# Nanobody variants against acylphosphatase

## The starting design

The starting design is a 117-residue nanobody (VHH) modelled against acylphosphatase, where it sits across a helix and the neighbouring loops.

Target sequence: MCRAHVTVRGRVQGVAFRYFTKEKANSLGVKGWVRNLPDGRVECELEGRVDAVKSLIDFLREGPRLAKVTGLDVEWLEYSGRYNDFRIVF

Starting nanobody: EVQLVESGGGLVQPGGSLRLSCAASGGTFETSVMGWFRQAPGKEREFVAAIHSADGTTAYADSVKGRFTISADNSKNTAYLQMNSLKPEDTAVYYCAKFDEYDNVDWGQGTLVTVSS

Computed backbone of the complex, before any changes:
Amino acid sequence: MCRAHVTVRGRVQGVAFRYFTKEKANSLGVKGWVRNLPDGRVECELEGRVDAVKSLIDFLREGPRLAKVTGLDVEWLEYSGRYNDFRIVF
Amino acid sequence: EVQLVESGGGLVQPGGSLRLSCAASGGTFETSVMGWFRQAPGKEREFVAAIHSADGTTAYADSVKGRFTISADNSKNTAYLQMNSLKPEDTAVYYCAKFDEYDNVDWGQGTLVTVSS
Repeated sequence: MCRAHVTVRGRVQGVAFRYFTKEKANSLGVKGWVRNLPDGRVECELEGRVDAVKSLIDFLREGPRLAKVTGLDVEWLEYSGRYNDFRIVF
Repeated sequence: EVQLVESGGGLVQPGGSLRLSCAASGGTFETSVMGWFRQAPGKEREFVAAIHSADGTTAYADSVKGRFTISADNSKNTAYLQMNSLKPEDTAVYYCAKFDEYDNVDWGQGTLVTVSS
């Protein structure tokens, strides 16, 4: 079990990015949240099995087909156990 | 309330063409992403194509690139999927999707496309 804080740069807002992130997180059993930042980035926190979180990060690095991901930053954090679902937050 | 009505499905021979339409009502069309997904029997729904209505940016699944073209007519609140060089593996129920500015999705009821000799 691990937790990651991820920020995504590029054309990542207004392209259904958060929808596809939530869909992929649910399919992998990853908990946490995703949101749009005012500066145009997408921010998320991902918590779950290490292999599942890494798979979700790989998905985010490629991005949904309409998105153009130009950069992605990962900060690994201590597992918190505080999330029971994956949500789009605002 | 957003409503999506697909049309244009049917039976076609391999190598043939079909044009799907998705008429949207309710919500804002010009700031939305319109998409097409498909679901073959026994398989999960998969992405086919999408278009950003405001700037015309498009994206396609690798399996359909060069054969399918998505377009939108903002004056009619309608998205289209032109499907050329159809193959039996394109057989599926095709669903229109509309994503709003908050990345919420609305789905159409689907239209069946069958590609068979």

The binder's CDR3 covers the beginning of the target helix. Binder D103 rests against target A16 and R18, hydrogen-bonds to the backbone of target F17 and R18, and forms a salt bridge with that arginine. Binder E101 makes a backbone hydrogen bond to target R18, binder F99 and V105 meet target Y19, and binder Y102 lies against target F90.

Binder V33, A50 and A59 gather around target L66, while binder D55 and T57 make polar contacts with target R11. In the binder's framework, F37 touches target F20, and F47, Y60 and D62 engage target R65.

All structures and effects on binding here are computed from predicted models of the interface, not measured. Numbering is sequential along each chain and follows no antibody scheme. Each step mutates the parent sequence, meaning the best binder so far.

## Step 1: E101->D/Y102->I/D103->W

Predicted binding after E101->D/Y102->I/D103->W is far weaker, and the parent sequence stays. The variant has no reliable placement on the target. Tryptophan cannot reproduce the salt bridge from binder D103 to target R18, a plausible cause, though the three mutations are not separated here.

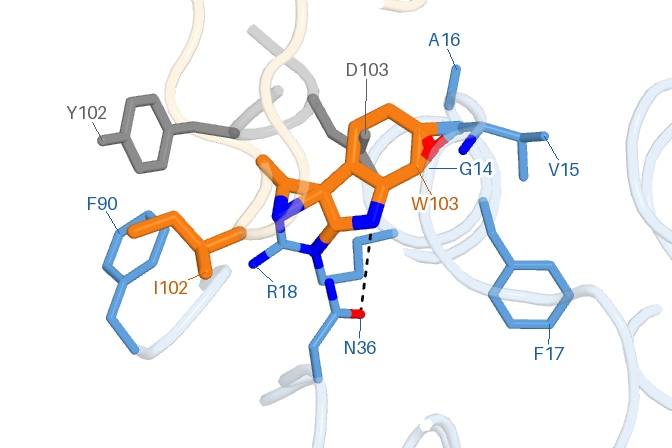
D103->W and Y102->I near target A16, F17, R18 and F90, with old side chains gray, new ones orange and target residues blue. Here and below, any dashes link polar atoms that lie close in one sampled model; only those that persist from model to model count as bonds in the text.

## Step 2: H52->V

The H52->V variant's modelled affinity is far higher than that of the parent sequence, so the mutation is carried forward. In CDR2, histidine only grazes target R11 and G14, whereas valine settles against target L66. Binder V33 also gains contact with target V15, and binder F47 with target F20. A compact nonpolar side chain probably suits this hydrophobic patch better than a polar ring does.

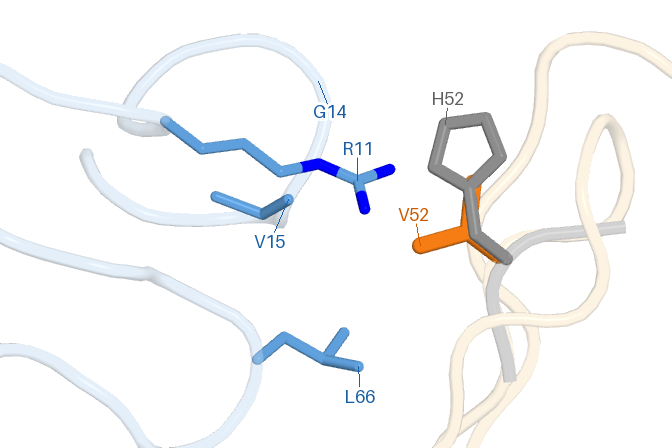
H52->V beside target R11, G14, V15 and L66.

## Step 3: D55->N/A59->G/E101->D

The computed binding outcome for D55->N/A59->G/E101->D, relative to the parent sequence, is a gain, and all three mutations are kept. Binder N55 gives up the salt bridge to target R11, binder G59 only skims target R65 and L66 where alanine lay against them, and binder D101 retains the backbone bond to target R18.

The hydrogen bonds from binder T57 to target R11 and binder Y60 to target R65 also go, while binder D103 picks up target Y19. These changes, mostly losses, do not readily explain the improvement.

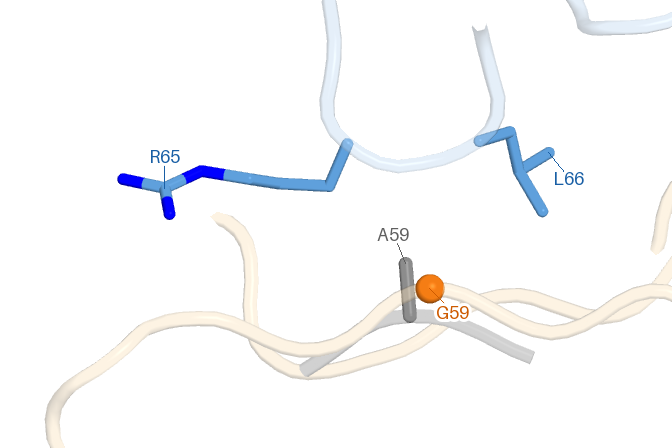
A59->G beside target R65 and L66.

## Step 4: G59->A

Benchmarked against the parent sequence, G59->A ranks far lower for predicted binding, so glycine stays. Restoring the methyl group restores closer contact with target R65 and L66, but binder V33 loses its hold on target L66. This isolated reversal suggests that glycine contributes to the gain in step 3, perhaps by giving the target loop room to settle.

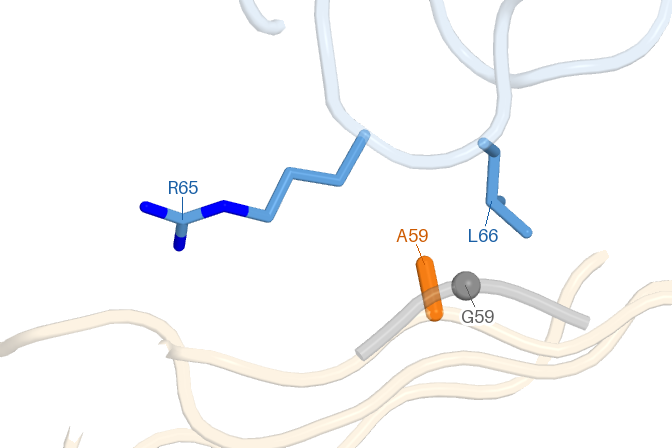
G59->A with target R65 and L66.

## Step 5: T57->Y/V105->M

After T57->Y/V105->M, binding is expected to be much weaker, and neither mutation is kept. In CDR2, threonine brushes target R11 and L66, while tyrosine leans on that arginine. In CDR3, methionine meets target Y19 as valine does.

Binder Y60 regains its backbone bond to target R65, but binder D103 loses its bond to the backbone of target F17. The added bulk may shift CDR3 out of position, though either mutation could be responsible.

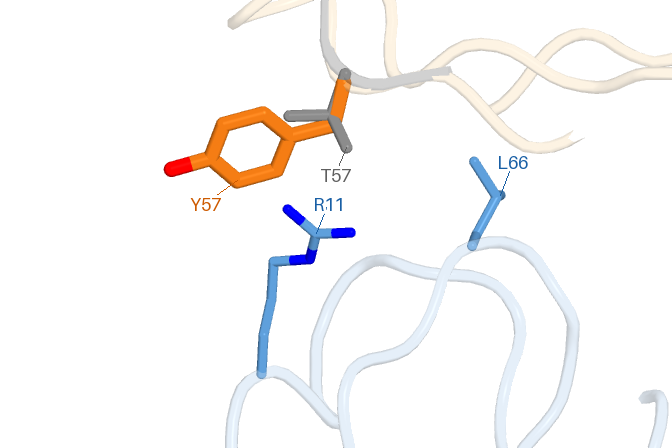
T57->Y near target R11 and L66.

## Step 6: T57->E

Compared with the parent sequence, T57->E has lower predicted affinity and is set aside. Glutamate turns threonine's light touch into close contact and a salt bridge with target R11. That pairing looks favorable, so the contacts leave the loss unexplained. One possibility is that the bridge does not repay the cost of stripping water from the charges.

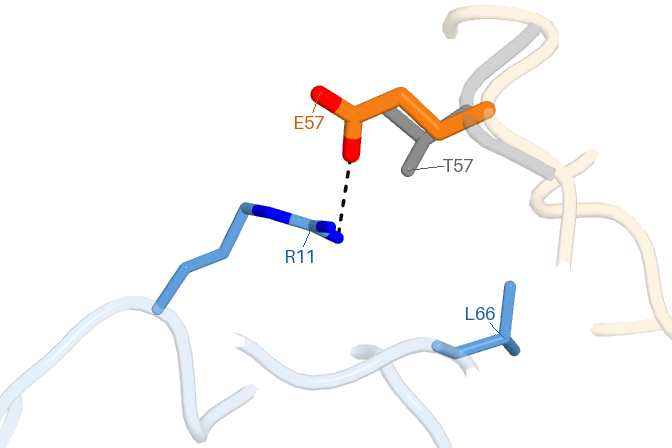
T57->E near target R11 and L66.

## Step 7: S53->V/N104->L

For S53->V/N104->L, the predicted result is a gain in binding over the parent sequence, and both mutations go forward. Binder position 53, in CDR2, has no consistent target contact before or after. In CDR3, leucine just reaches target I88, where asparagine has no regular partner. Binder V33 loosens from target L66.

A small hydrophobic contact or altered loop shape could help, but neither mutation can be credited alone.

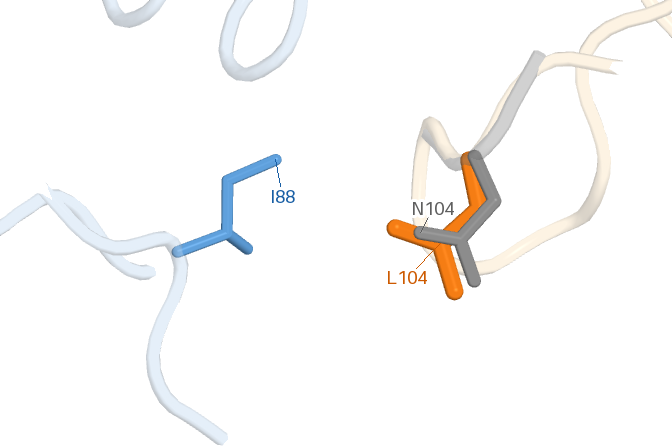
N104->L beside target I88.

## Step 8: G59->K

Against the parent sequence, G59->K ranks much lower for computed binding and is dropped. Lysine presses on target R65 and L66, which glycine hardly touches. Binder D62 loses its salt bridge to target R65, and binder F37 loses contact with target Y19. Charge repulsion may contribute, but neutral alanine also fares badly, so crowding is the likelier shared cause.

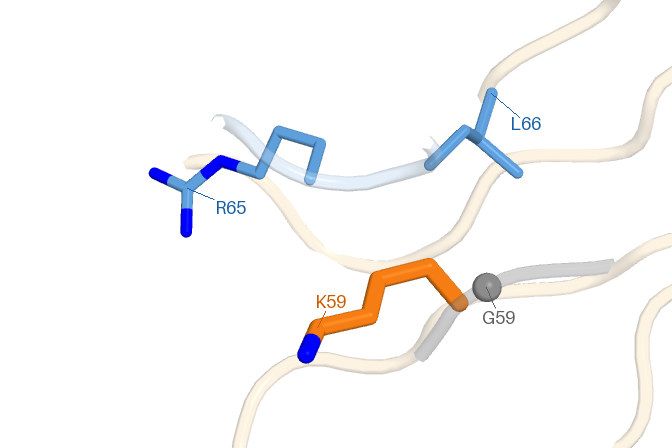
G59->K with target R65 and L66.

## Step 9: V33->Q/F99->W/Y102->M

Modelled binding after V33->Q/F99->W/Y102->M is far weaker, leaving the parent sequence in place. In the parent, binder V33 in CDR1 lightly touches target G14, V15, A16 and L66, binder F99 covers target A16 and Y19, and binder Y102 meets target F90.

The variant's placement is too uncertain to assign new contacts. A polar glutamine or an oversized tryptophan could each disturb this largely nonpolar surface.

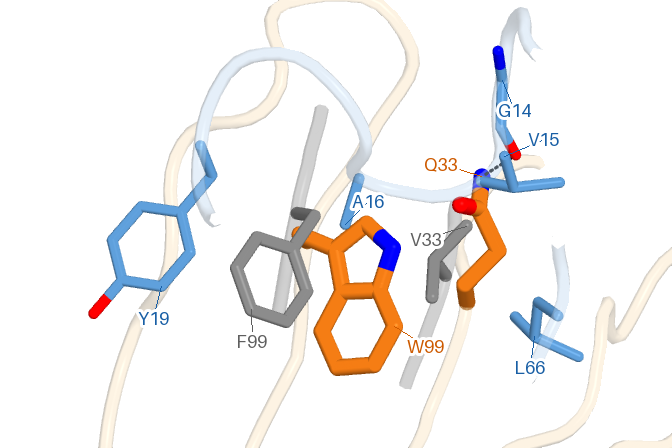
F99->W and V33->Q among target G14, V15, A16, Y19 and L66.

## Step 10: Y102->L

The Y102->L variant's predicted affinity is about the same as that of the parent sequence, which keeps its tyrosine. Leucine preserves the contact with target F90, although binder F37 loses target Y19. An aromatic ring seems unnecessary at this CDR3 position when leucine supplies the nonpolar surface.

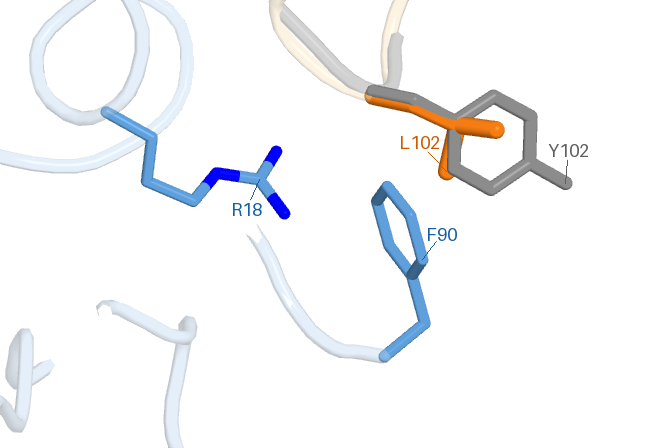
Y102->L near target R18 and F90.

## Step 11: V33->M

With the parent sequence as the reference, V33->M brings a large loss in computed binding and is not kept. Methionine lies firmly against target V15, A16 and L66, which valine only brushes. However, binder V52 loses target L66 and binder F37 loses target Y19. The longer side chain appears to make its contacts at the expense of others.

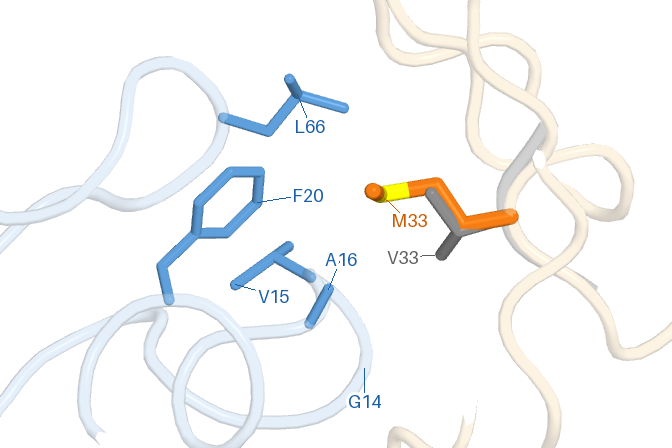
V33->M among target G14, V15, A16, F20 and L66.

## Step 12: V52->N/D103->W

Set beside the parent sequence, V52->N/D103->W ranks far lower for predicted binding and is discarded. No dependable binding geometry emerges. Asparagine puts a polar group where valine meets target L66, and tryptophan removes the carboxylate that holds target F17 and R18. Either could account for the loss.

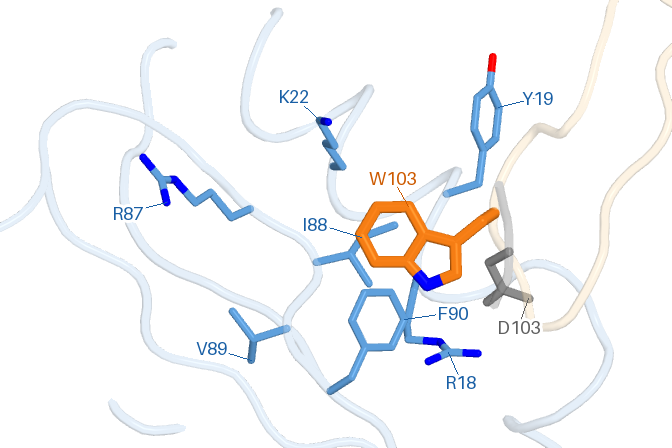
D103->W, with the variant laid onto the earlier design's pose, near target R18, Y19, K22, I88 and F90.

## Step 13: Y102->L/D103->L

Binding after Y102->L/D103->L is predicted to be far weaker, so the parent sequence stands. The model cannot place the variant with confidence, leaving the former contacts with target A16, F17, R18 and F90 unconfirmed.

Because Y102->L alone is about neutral on this same parent, the loss points to D103->L. Leucine is similar in size to aspartate but can neither pair with arginine nor accept hydrogen bonds from the backbone NH groups exposed at the start of a helix.

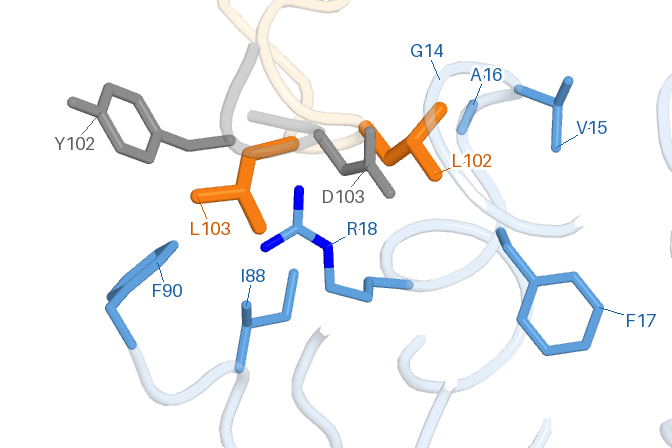
Y102->L and D103->L, overlaid on the earlier design's pose, near target A16, F17, R18 and F90.

## Step 14: T57->F/G59->E/D103->Y

The expected affinity of T57->F/G59->E/D103->Y is far below that of the parent sequence, and nothing is carried forward. There is no trustworthy pose from which to read contacts. The variant adds bulk where CDR2 skims target R11, R65 and L66, and removes the aspartate paired with target R18. Earlier steps make all three positions plausible contributors.

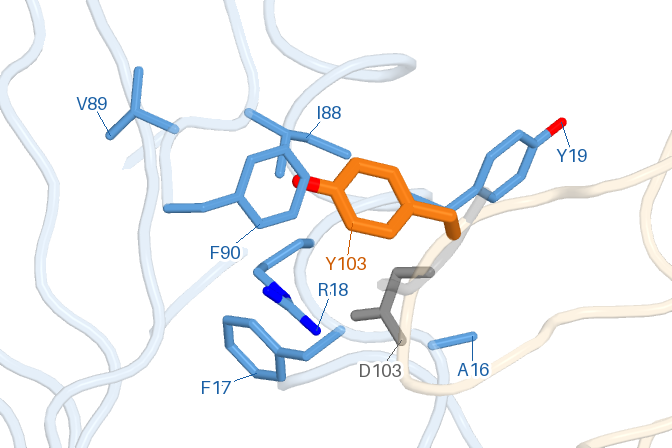
D103->Y, superimposed on the earlier design's pose, near target A16, F17, R18, Y19 and F90.

## Step 15: V52->L/F99->L/Y102->N

The modelled binding outcome for V52->L/F99->L/Y102->N is a large loss against the parent sequence, which is retained. Binder L52 only grazes target G14, V15 and L66, giving up valine's closer fit on that leucine. Binder L99 keeps target Y19 but loses target A16, and binder N102 still meets target F90.

Binder V33 gains contact with target A16 and L66, apparently without compensating. Poorer hydrophobic fit is a reasonable explanation, though no single mutation is isolated.

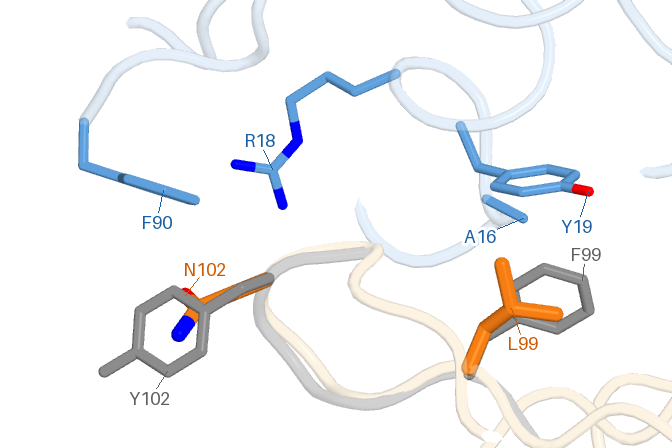
Y102->N and F99->L beside target A16, R18, Y19 and F90.

## Step 16: V33->S/Y102->P

Benchmarked against the parent sequence, V33->S/Y102->P ranks far lower for computed binding and is not adopted. Its position on the target is unresolved. Serine removes nonpolar surface near target V15 and L66, while proline may distort CDR3 where tyrosine meets target F90, directly beside binder D103.

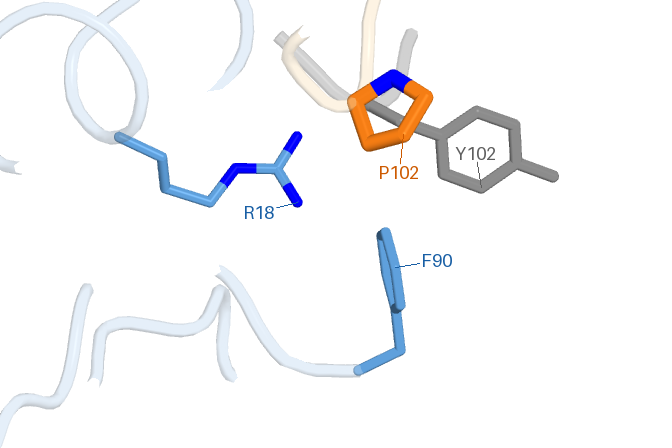
Y102->P near target R18 and F90.

## The best design

The best design is the step 7 variant, H52->V/S53->V/D55->N/A59->G/E101->D/N104->L relative to the start. It ranks far above the starting design for predicted binding, and its interface is modelled with confidence.

Final nanobody: EVQLVESGGGLVQPGGSLRLSCAASGGTFETSVMGWFRQAPGKEREFVAAIVVANGTTGYADSVKGRFTISADNSKNTAYLQMNSLKPEDTAVYYCAKFDDYDLVDWGQGTLVTVSS

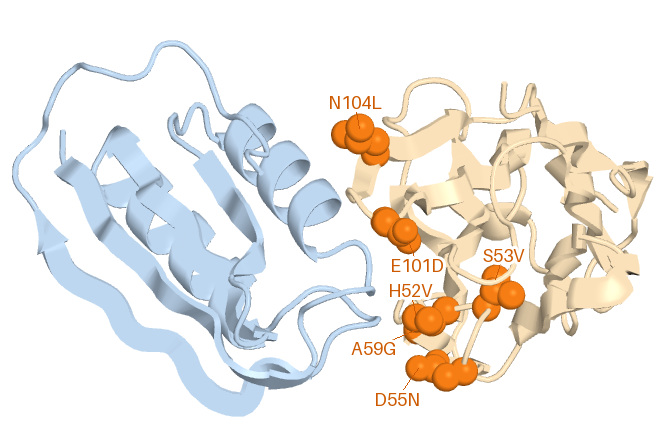
The whole final complex, with the target pale blue, the binder pale orange and side chains that differ from the start as orange spheres.

## What this target wants from a binder

The predictions favor an aspartate at binder position 103, bonding to the backbone of target F17 and R18 and pairing with the arginine's charge. Every variant that replaces it loses a reliable pose, although each also carries other mutations. Binder D101 adds a backbone bond to target R18, and binder D62 a salt bridge to target R65.

Around these polar contacts, the models favor well-fitted nonpolar side chains. Binder F37, F99 and V105 cover target Y19, binder F37 and F47 meet target F20, and either tyrosine or leucine at binder position 102 serves for target F90. Near target L66 the preference is for small binder residues: valine at 33 and 52, the unvaried alanine at 50, and glycine at 59.

The predictions argue against adding a side chain at binder position 59, lengthening position 33, or reaching for target R11 from position 57. Such mutations can add local contacts and still lower predicted binding, often while contacts elsewhere are lost.